Designing an antibody against a DUF2283 domain

How can a binder cover a greasy patch without stranding the charges around it? That is the problem posed by this bacterial DUF2283 domain-containing protein, whose site mixes aromatic and aliphatic side chains with acids, bases and exposed backbone. All structures and outcomes here are model predictions, and experiments might show something different.

Target sequence: MGKMKVWYDREGDFLEVTFQEGKGYMRDLGDDIFERVDEQGKVIGFSILNLSKRDQKAVEVPLDMAK

Starting antibody Fv: VH: QVQLVQSGAEVKKPGASVKVSCKASGYIPGFNFVNWVRQAPGQGLEWIGVIDPLYGDIWLDQKFKDRVTITVDKSTSTAYMELSSLRSEDTAVYYCARVDFSRKYQVYWGQGTLVTVSS VL: EIVLTQSPATLSLSPGERATLSCRASESIDYGGERFLNWFQQKPGQPPKLLIHAASTLASGVPSRFSGSGSGTDFTLTISSLEPEDFAVYFCQQDFLPLPTFGGGTKVEIK

The predicted pose of the binder on its target:
Amino acid sequence: MGKMKVWYDREGDFLEVTFQEGKGYMRDLGDDIFERVDEQGKVIGFSILNLSKRDQKAVEVPLDMAK
Amino acid sequence: QVQLVQSGAEVKKPGASVKVSCKASGYIPGFNFVNWVRQAPGQGLEWIGVIDPLYGDIWLDQKFKDRVTITVDKSTSTAYMELSSLRSEDTAVYYCARVDFSRKYQVYWGQGTLVTVSS
Amino acid sequence: EIVLTQSPATLSLSPGERATLSCRASESIDYGGERFLNWFQQKPGQPPKLLIHAASTLASGVPSRFSGSGSGTDFTLTISSLEPEDFAVYFCQQDFLPLPTFGGGTKVEIK
Repeated sequence: MGKMKVWYDREGDFLEVTFQEGKGYMRDLGDDIFERVDEQGKVIGFSILNLSKRDQKAVEVPLDMAK
Repeated sequence: QVQLVQSGAEVKKPGASVKVSCKASGYIPGFNFVNWVRQAPGQGLEWIGVIDPLYGDIWLDQKFKDRVTITVDKSTSTAYMELSSLRSEDTAVYYCARVDFSRKYQVYWGQGTLVTVSS
Repeated sequence: EIVLTQSPATLSLSPGERATLSCRASESIDYGGERFLNWFQQKPGQPPKLLIHAASTLASGVPSRFSGSGSGTDFTLTISSLEPEDFAVYFCQQDFLPLPTFGGGTKVEIK
């Protein structure tokens, strides 16, 4: 049973979503969208910076979910 | 405007350790990555490692992984890099660099810390 | 590890000339529509300064005579008309992997 952790940092104005626990690093995909990847290159989460300043109701995150 | 101030120059003997500090003088958003880079006299840039202050994840070049400790004190906005078992080839200027993604991708560099290792 | 190879090692030019600096990556550093290559300038006794991020995006305060281009494994920094302050060493750097690497540098010197 998998869990998705979602939290918003009000001070930094960013949304964090984690699919999988573990060591990772952020990869900048542009447009204030970041993916978090592990040592093997697996996507384990994403971040959206400046969330409150976006004009659109929906945000598309271009995740490459390659294993 | 953010400025990074590093600790002063050090002269060390082989086998000793050195701890270099890097203090930020202003607000740096949570999406900043603290990098450590060195440059031996007359040489190019060599990456040492990075810490993500938000998650605490540390990535080190394999060359340094057994001799380098990188830490951050969030309460003082200060990053540290400690290099142990010093050798003469570790003589270099050591830089911290903070990569900030929140404001049009900015890179803030410290002024550099000369570490001289001599017998 | 991604190895970055810069050429030439030294570029001897006069003010007003065009400089073209090459950086070649050992594997593609394109991902998700982004190119993970940065360019830095370094003058003697100074820390590096960011010129270009994401292959072609000019950093804040950098003059428009600097431009970056390329994709995949082949990248170029162009200085359209050299000014006296542009004589320096230029490094490319990849930030695709958590272990970034630097090229060996290209020294642009006065002829």

Numbering runs sequentially along each chain. Antibody residues are marked heavy or light, and unmarked residues belong to the target. Each variant is built on and compared with the reference, the best design so far.

1. In the starting design, heavy L54 in CDR-H2 rests on W7 and F14, and light F36 in CDR-L1 lies against R27 and D28. Are heavy L54R and light F36Y together bad news for binding? Yes, predicted binding is far worse, and the reference stands. The model finds no reliable placement for this variant, so contacts cannot explain the loss or assign it to either change.

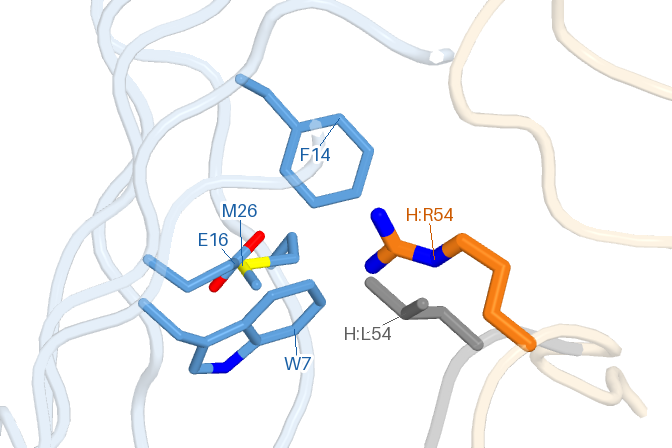
Heavy L54R near W7, F14, E16 and M26, laid onto the earlier design's pose, with the old side chain gray, the new one orange and target residues blue. Here and below, any dashes link polar atoms that lie close in one sampled model; only those that persist from model to model count as bonds in the text.

2. Heavy I58 hydrogen-bonds to K23 through its backbone. Light F96 in CDR-L3 does likewise with Y25 and R27, and also leans on R27. Would heavy I58S with light F96R raise or lower predicted binding? Lower it, most likely, so neither is kept. The bound arrangement is uncertain, though an arginine beside R27 could bring repulsion.

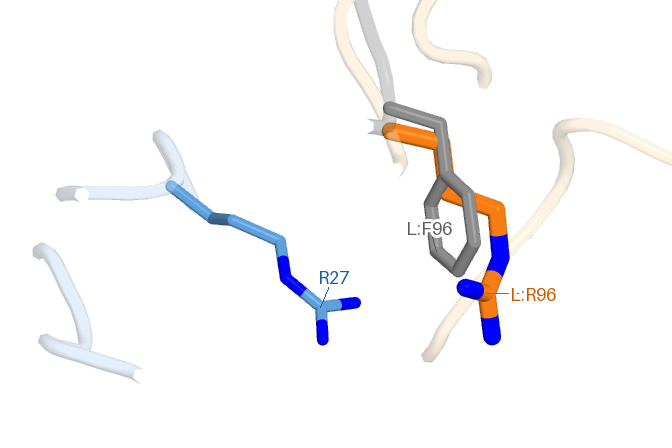
Light F96R beside target R27.

3. Heavy F33 in CDR-H1 touches M26. What is the expected effect of heavy F33L? It is expected to enhance binding, and this variant becomes the reference. The leucine makes no steady target contact, and heavy F31 loses touch with L49, so the contacts do not explain the gain. Perhaps a smaller side chain lets its neighbors settle more comfortably.

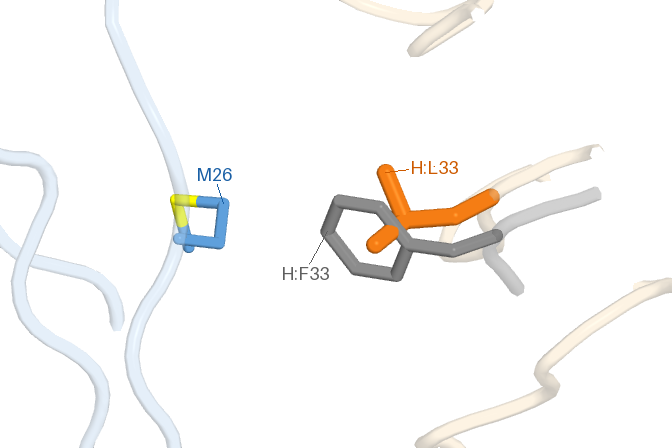
Heavy F33L beside target M26.

4. Heavy Y55 hydrogen-bonds to E16 and lies against both E16 and R36. Does heavy Y55T strengthen binding? No, predicted binding gets weaker, and the tyrosine stays. Threonine only grazes R36 and seems too short to reach E16. Heavy D52 takes over the R36 salt bridge from heavy D57, while heavy W59 loses its bond to the G24 backbone, suggesting that the tyrosine also organizes its loop.

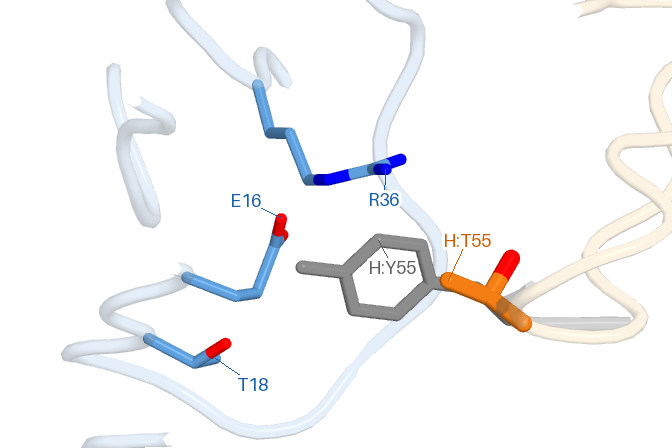
Heavy Y55T with target E16, T18 and R36.

5. Heavy D57 touches K23 and forms a salt bridge with R36. Heavy W59 covers K23, G24, Y25 and E39, and both hydrogen-bond to the G24 backbone. Would a variant with heavy D57T and W59F bind better or worse? Far worse, by prediction, and it is dropped. No dependable pose emerges, but removing both the charge and the indole NH plausibly undoes this polar network.

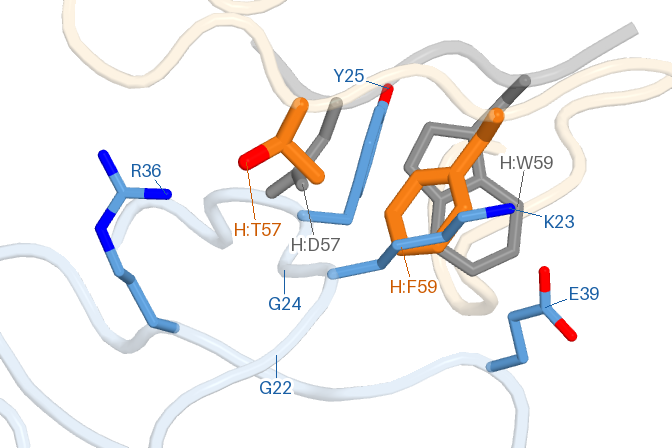
Heavy W59F and D57T with target K23, G24, Y25, R36 and E39.

6. Heavy F31 nestles among F14, M26, F34 and S47, while heavy I58 bonds to K23 through its backbone. Does a variant with heavy F31W and I58D retain less affinity? Yes, it is predicted to retain far less, and the reference stays. The model cannot place it with confidence. Tryptophan may crowd the greasy patch, or aspartate may unsettle CDR-H2.

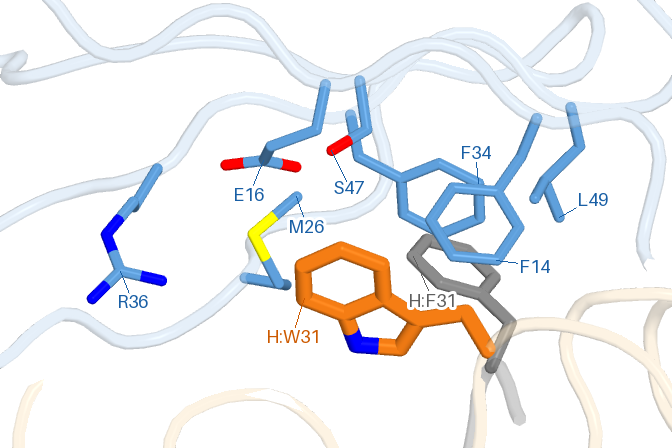
Heavy F31W among target F14, M26, F34, S47 and L49.

7. Heavy F31 occupies that same patch, and heavy S102 in CDR-H3 brushes L49 and N50. Are heavy F31L and S102D bad news for binding? Yes, predicted binding falls, and both are discarded. Leucine keeps F14, M26 and F34 but loses S47, and aspartate remains at the fringe. Poorer filling of the patch or an unpartnered charge near L49 could be responsible.

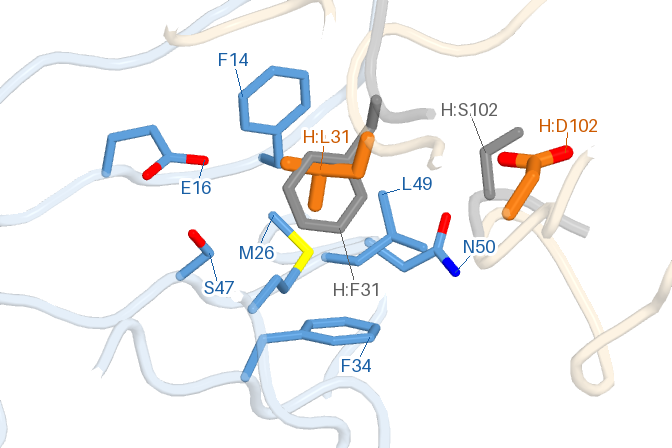
Heavy F31L and S102D with target F14, M26, F34, S47, L49 and N50.

8. Heavy L54 touches W7, F14 and E16, and light E34 in CDR-L1 touches L29. Would heavy L54I with light E34F raise or lower predicted binding? Neither; it stays about the same, as does the reference. Isoleucine keeps W7 and F14, while phenylalanine lies on D28 and G30. Trading one nonpolar contact for another seems to offer little, unless the two effects cancel.

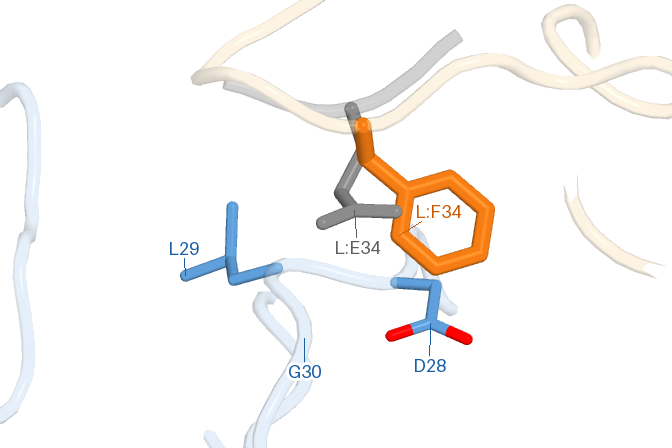
Light E34F with target D28, L29 and G30.

9. Light F36 lies against R27 and D28, and light L97 makes a backbone hydrogen bond to Y25. What is the expected effect of light F36Y with L97G? They are expected to enhance binding, and both enter the reference. Tyrosine keeps the ring contacts and adds a hydrogen bond to the D28 backbone, while glycine only skims Y25. The new bond is a plausible cause, though it is not isolated. Evidently light F36Y, also present in variant 1, can be accommodated.

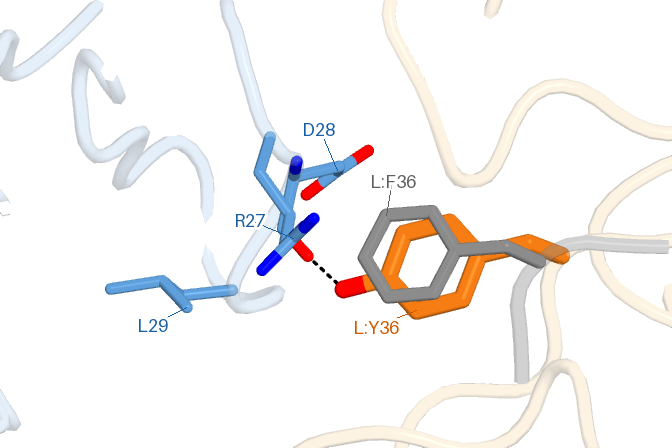
Light F36Y with target R27, D28 and L29.

10. Heavy D57 and W59 hold the stretch around G24, the aspartate also pairing with R36, and heavy F101 sits on M26 and F34. Do heavy D57L, W59T and F101L strengthen binding? No, predicted binding gets far weaker, and none is kept. There is no trustworthy pose to inspect. As in variant 5, losing the acid and the broad indole is a reasonable suspect.

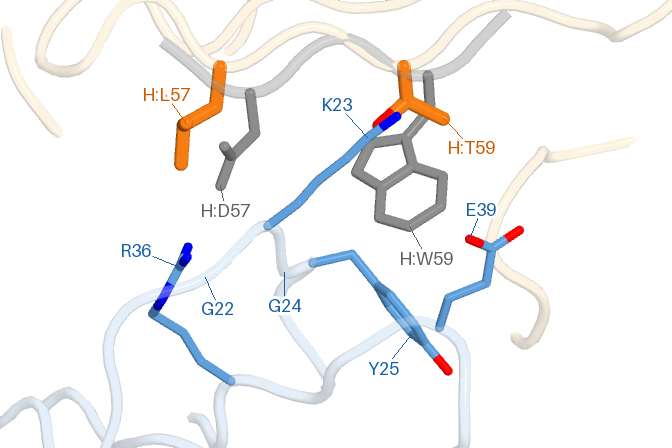
Heavy W59T and D57L, laid onto the earlier design's pose, with target K23, G24, Y25, R36 and E39.

11. Heavy L33 now touches M26, and heavy Y55 still engages E16 and R36. Would a variant with heavy L33F and Y55N bind better or worse? Far worse, the model predicts, so the reference holds. Its placement is unresolved, but the result fits earlier lessons: it reverses the favorable change of variant 3 and shortens the tyrosine, as variant 4 does.

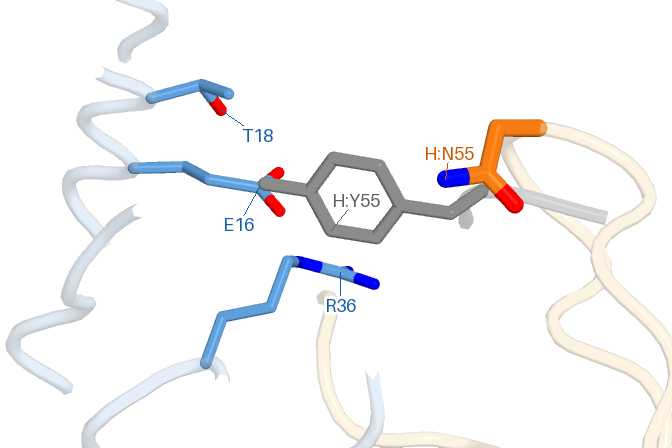
Heavy Y55N with target E16, T18 and R36.

12. Heavy L54 touches W7, F14 and E16, heavy S102 brushes L49 and N50, and light P100 has no steady target contact. Does a variant with heavy L54R, heavy S102G and light P100H retain less affinity? No, it is predicted to hold more, and all three are carried forward. Arginine lies along F14 and M26, forms a salt bridge with E16 and hydrogen-bonds to S47. Glycine remains marginal, and histidine makes no lasting contact. A long nonpolar stem with a positive tip plausibly suits this boundary between grease and acid, although its poor showing in variant 1 suggests that context matters.

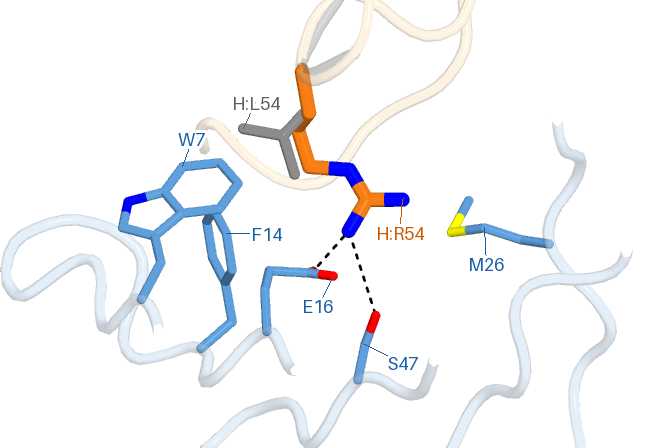
Heavy L54R with target W7, F14, E16, M26 and S47.

13. Heavy D52 grazes M26, heavy Y55 hydrogen-bonds to E16 and touches R36, and light G97 skims Y25. Are heavy D52N, heavy Y55D and light G97R bad news for binding? Yes, predicted binding is far worse, and all are set aside. Heavy D55 pairs with R36 but also puts negative charge near E16, and heavy R54 loses its bond to S47. The other two new residues stay peripheral. Repulsion and the missing ring probably outweigh the new salt bridge.

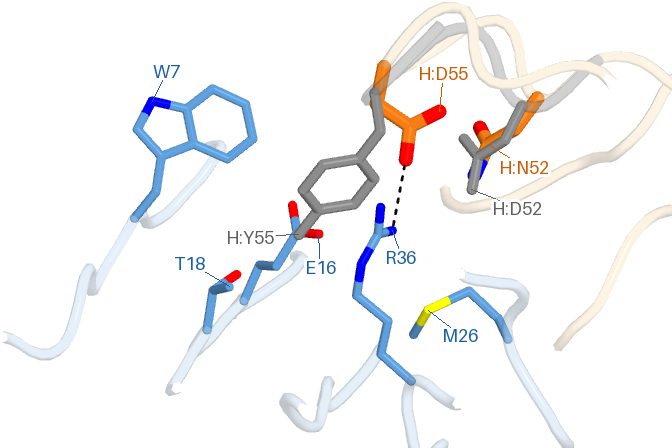
Heavy Y55D and D52N with target E16, M26 and R36.

14. Light Y31 lies on R27, L29 and E35 and hydrogen-bonds to E35. Light Y36 lies on R27 and D28 and bonds to the D28 backbone. Would light Y31F with Y36L raise or lower predicted binding? Lower it greatly, so both tyrosines stay. No convincing pose is found, but the changes remove both hydroxyls and one ring, which may loosen the hold of CDR-L1.

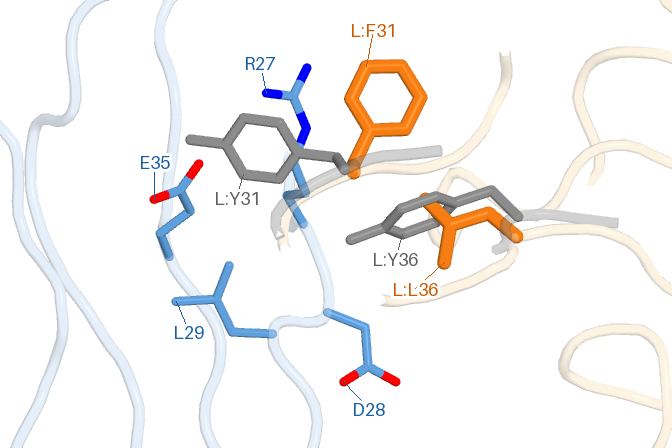
Light Y31F and Y36L, laid onto the earlier design's pose, with target R27, D28, L29 and E35.

15. Heavy D57 engages K23, G24 and R36, and heavy F101 sits on M26 and F34. What is the expected effect of heavy D57G with F101P? They are expected to diminish binding severely, and the reference remains. With no reliable structure the cause is uncertain, although every variant so far that replaces heavy D57 fares very poorly.

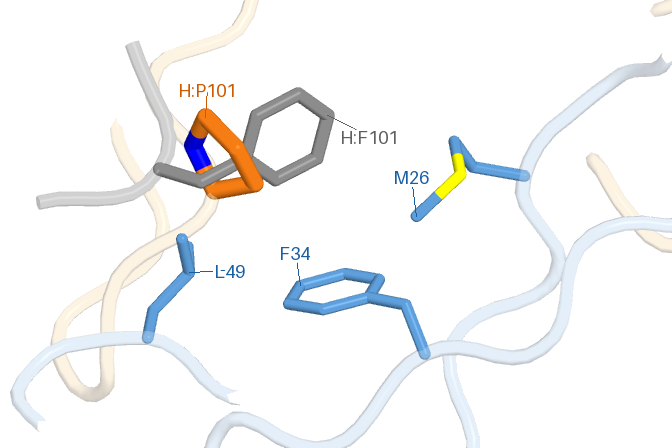
Heavy F101P with target M26, F34 and L49.

16. Heavy Y27 in CDR-H1 hydrogen-bonds to the E11 backbone, and heavy F101 still sits on M26 and F34. Do heavy Y27F and F101M strengthen binding? No, predicted binding stays about the same, and neither is adopted. Methionine keeps both contacts, suggesting that a ring is optional there. The bonds to E11 and from heavy R54 to S47 disappear, while heavy R103 engages D31 and D32, so losses and gains may balance.

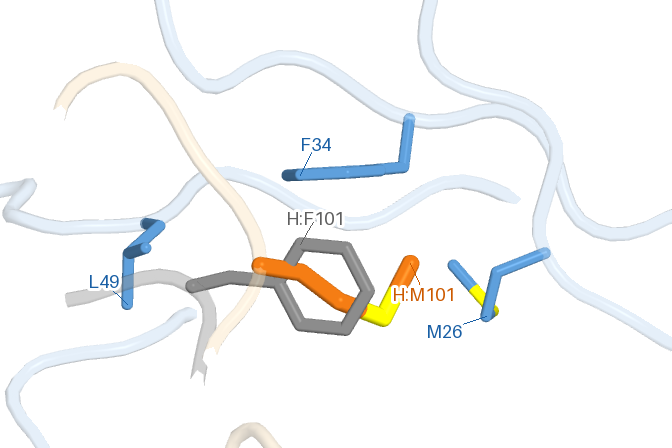
Heavy F101M with target M26, F34 and L49.

17. Heavy F101 touches M26 and F34, and light E34 touches L29, next to the acidic D28. Would a variant with heavy F101P and light E34R bind better or worse? Better, by prediction, and it becomes the reference. Proline keeps M26 and F34, and heavy R103 engages D31 and D32. Light R34 stretches along D28, L29 and G30, pairing with the D28 side chain and hydrogen-bonding to its backbone. The charge reversal is a likely contributor, though it is not tested alone. Since proline is tolerated here, the loss in variant 15 points toward heavy D57G.

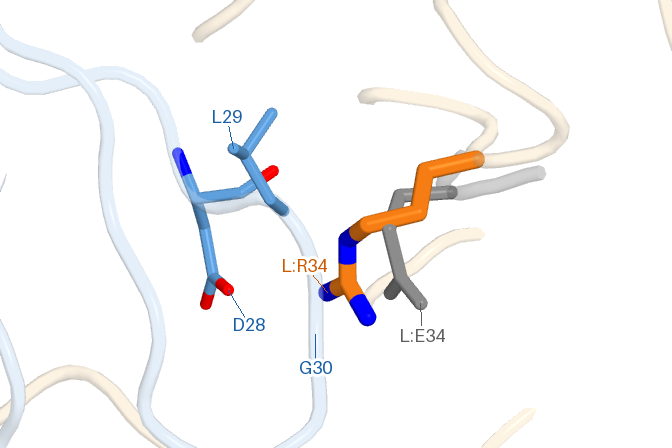
Light E34R with target D28, L29 and G30.

Variant 17 is the best design overall, with a confidently modelled interface and far better predicted binding than the start. It carries heavy F33L, L54R, F101P and S102G, and light E34R, F36Y, L97G and P100H.

Final design: VH: QVQLVQSGAEVKKPGASVKVSCKASGYIPGFNLVNWVRQAPGQGLEWIGVIDPRYGDIWLDQKFKDRVTITVDKSTSTAYMELSSLRSEDTAVYYCARVDPGRKYQVYWGQGTLVTVSS VL: EIVLTQSPATLSLSPGERATLSCRASESIDYGGRRYLNWFQQKPGQPPKLLIHAASTLASGVPSRFSGSGSGTDFTLTISSLEPEDFAVYFCQQDFGPLHTFGGGTKVEIK

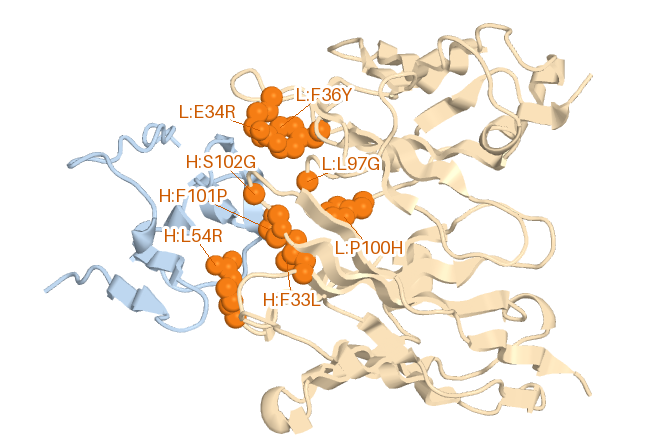
The whole final complex, with the target pale blue, the binder pale orange and side chains that differ from the start as orange spheres.

What does this target want from a binder? The predictions favor nonpolar cover for its greasy center, with matched charges and hydrogen bonds around the rim. Phenylalanine at heavy 31 covers F14, M26, F34, S47 and L49, and leucine is preferred to phenylalanine at heavy 33. Heavy 101 can reach M26 and F34 with phenylalanine, methionine or proline.

Around the rim, the favored design places arginines at heavy 54 for E16, heavy 103 for D31 and D32, and light 34 for D28. It keeps tyrosine at heavy 55 for E16 and R36, aspartate at heavy 57 for R36 and G24, and tryptophan at heavy 59 for K23 through Y25. Tyrosines at light 31 and 36 bond to E35 and the D28 backbone, while light F96 lies on R27.

The predictions argue against shortening heavy Y55. With less certainty, because these changes come in groups, they also argue against resizing heavy F31, replacing heavy D57 or W59, stripping the CDR-L1 hydroxyls, and placing an acid beside E16 or a base beside R27.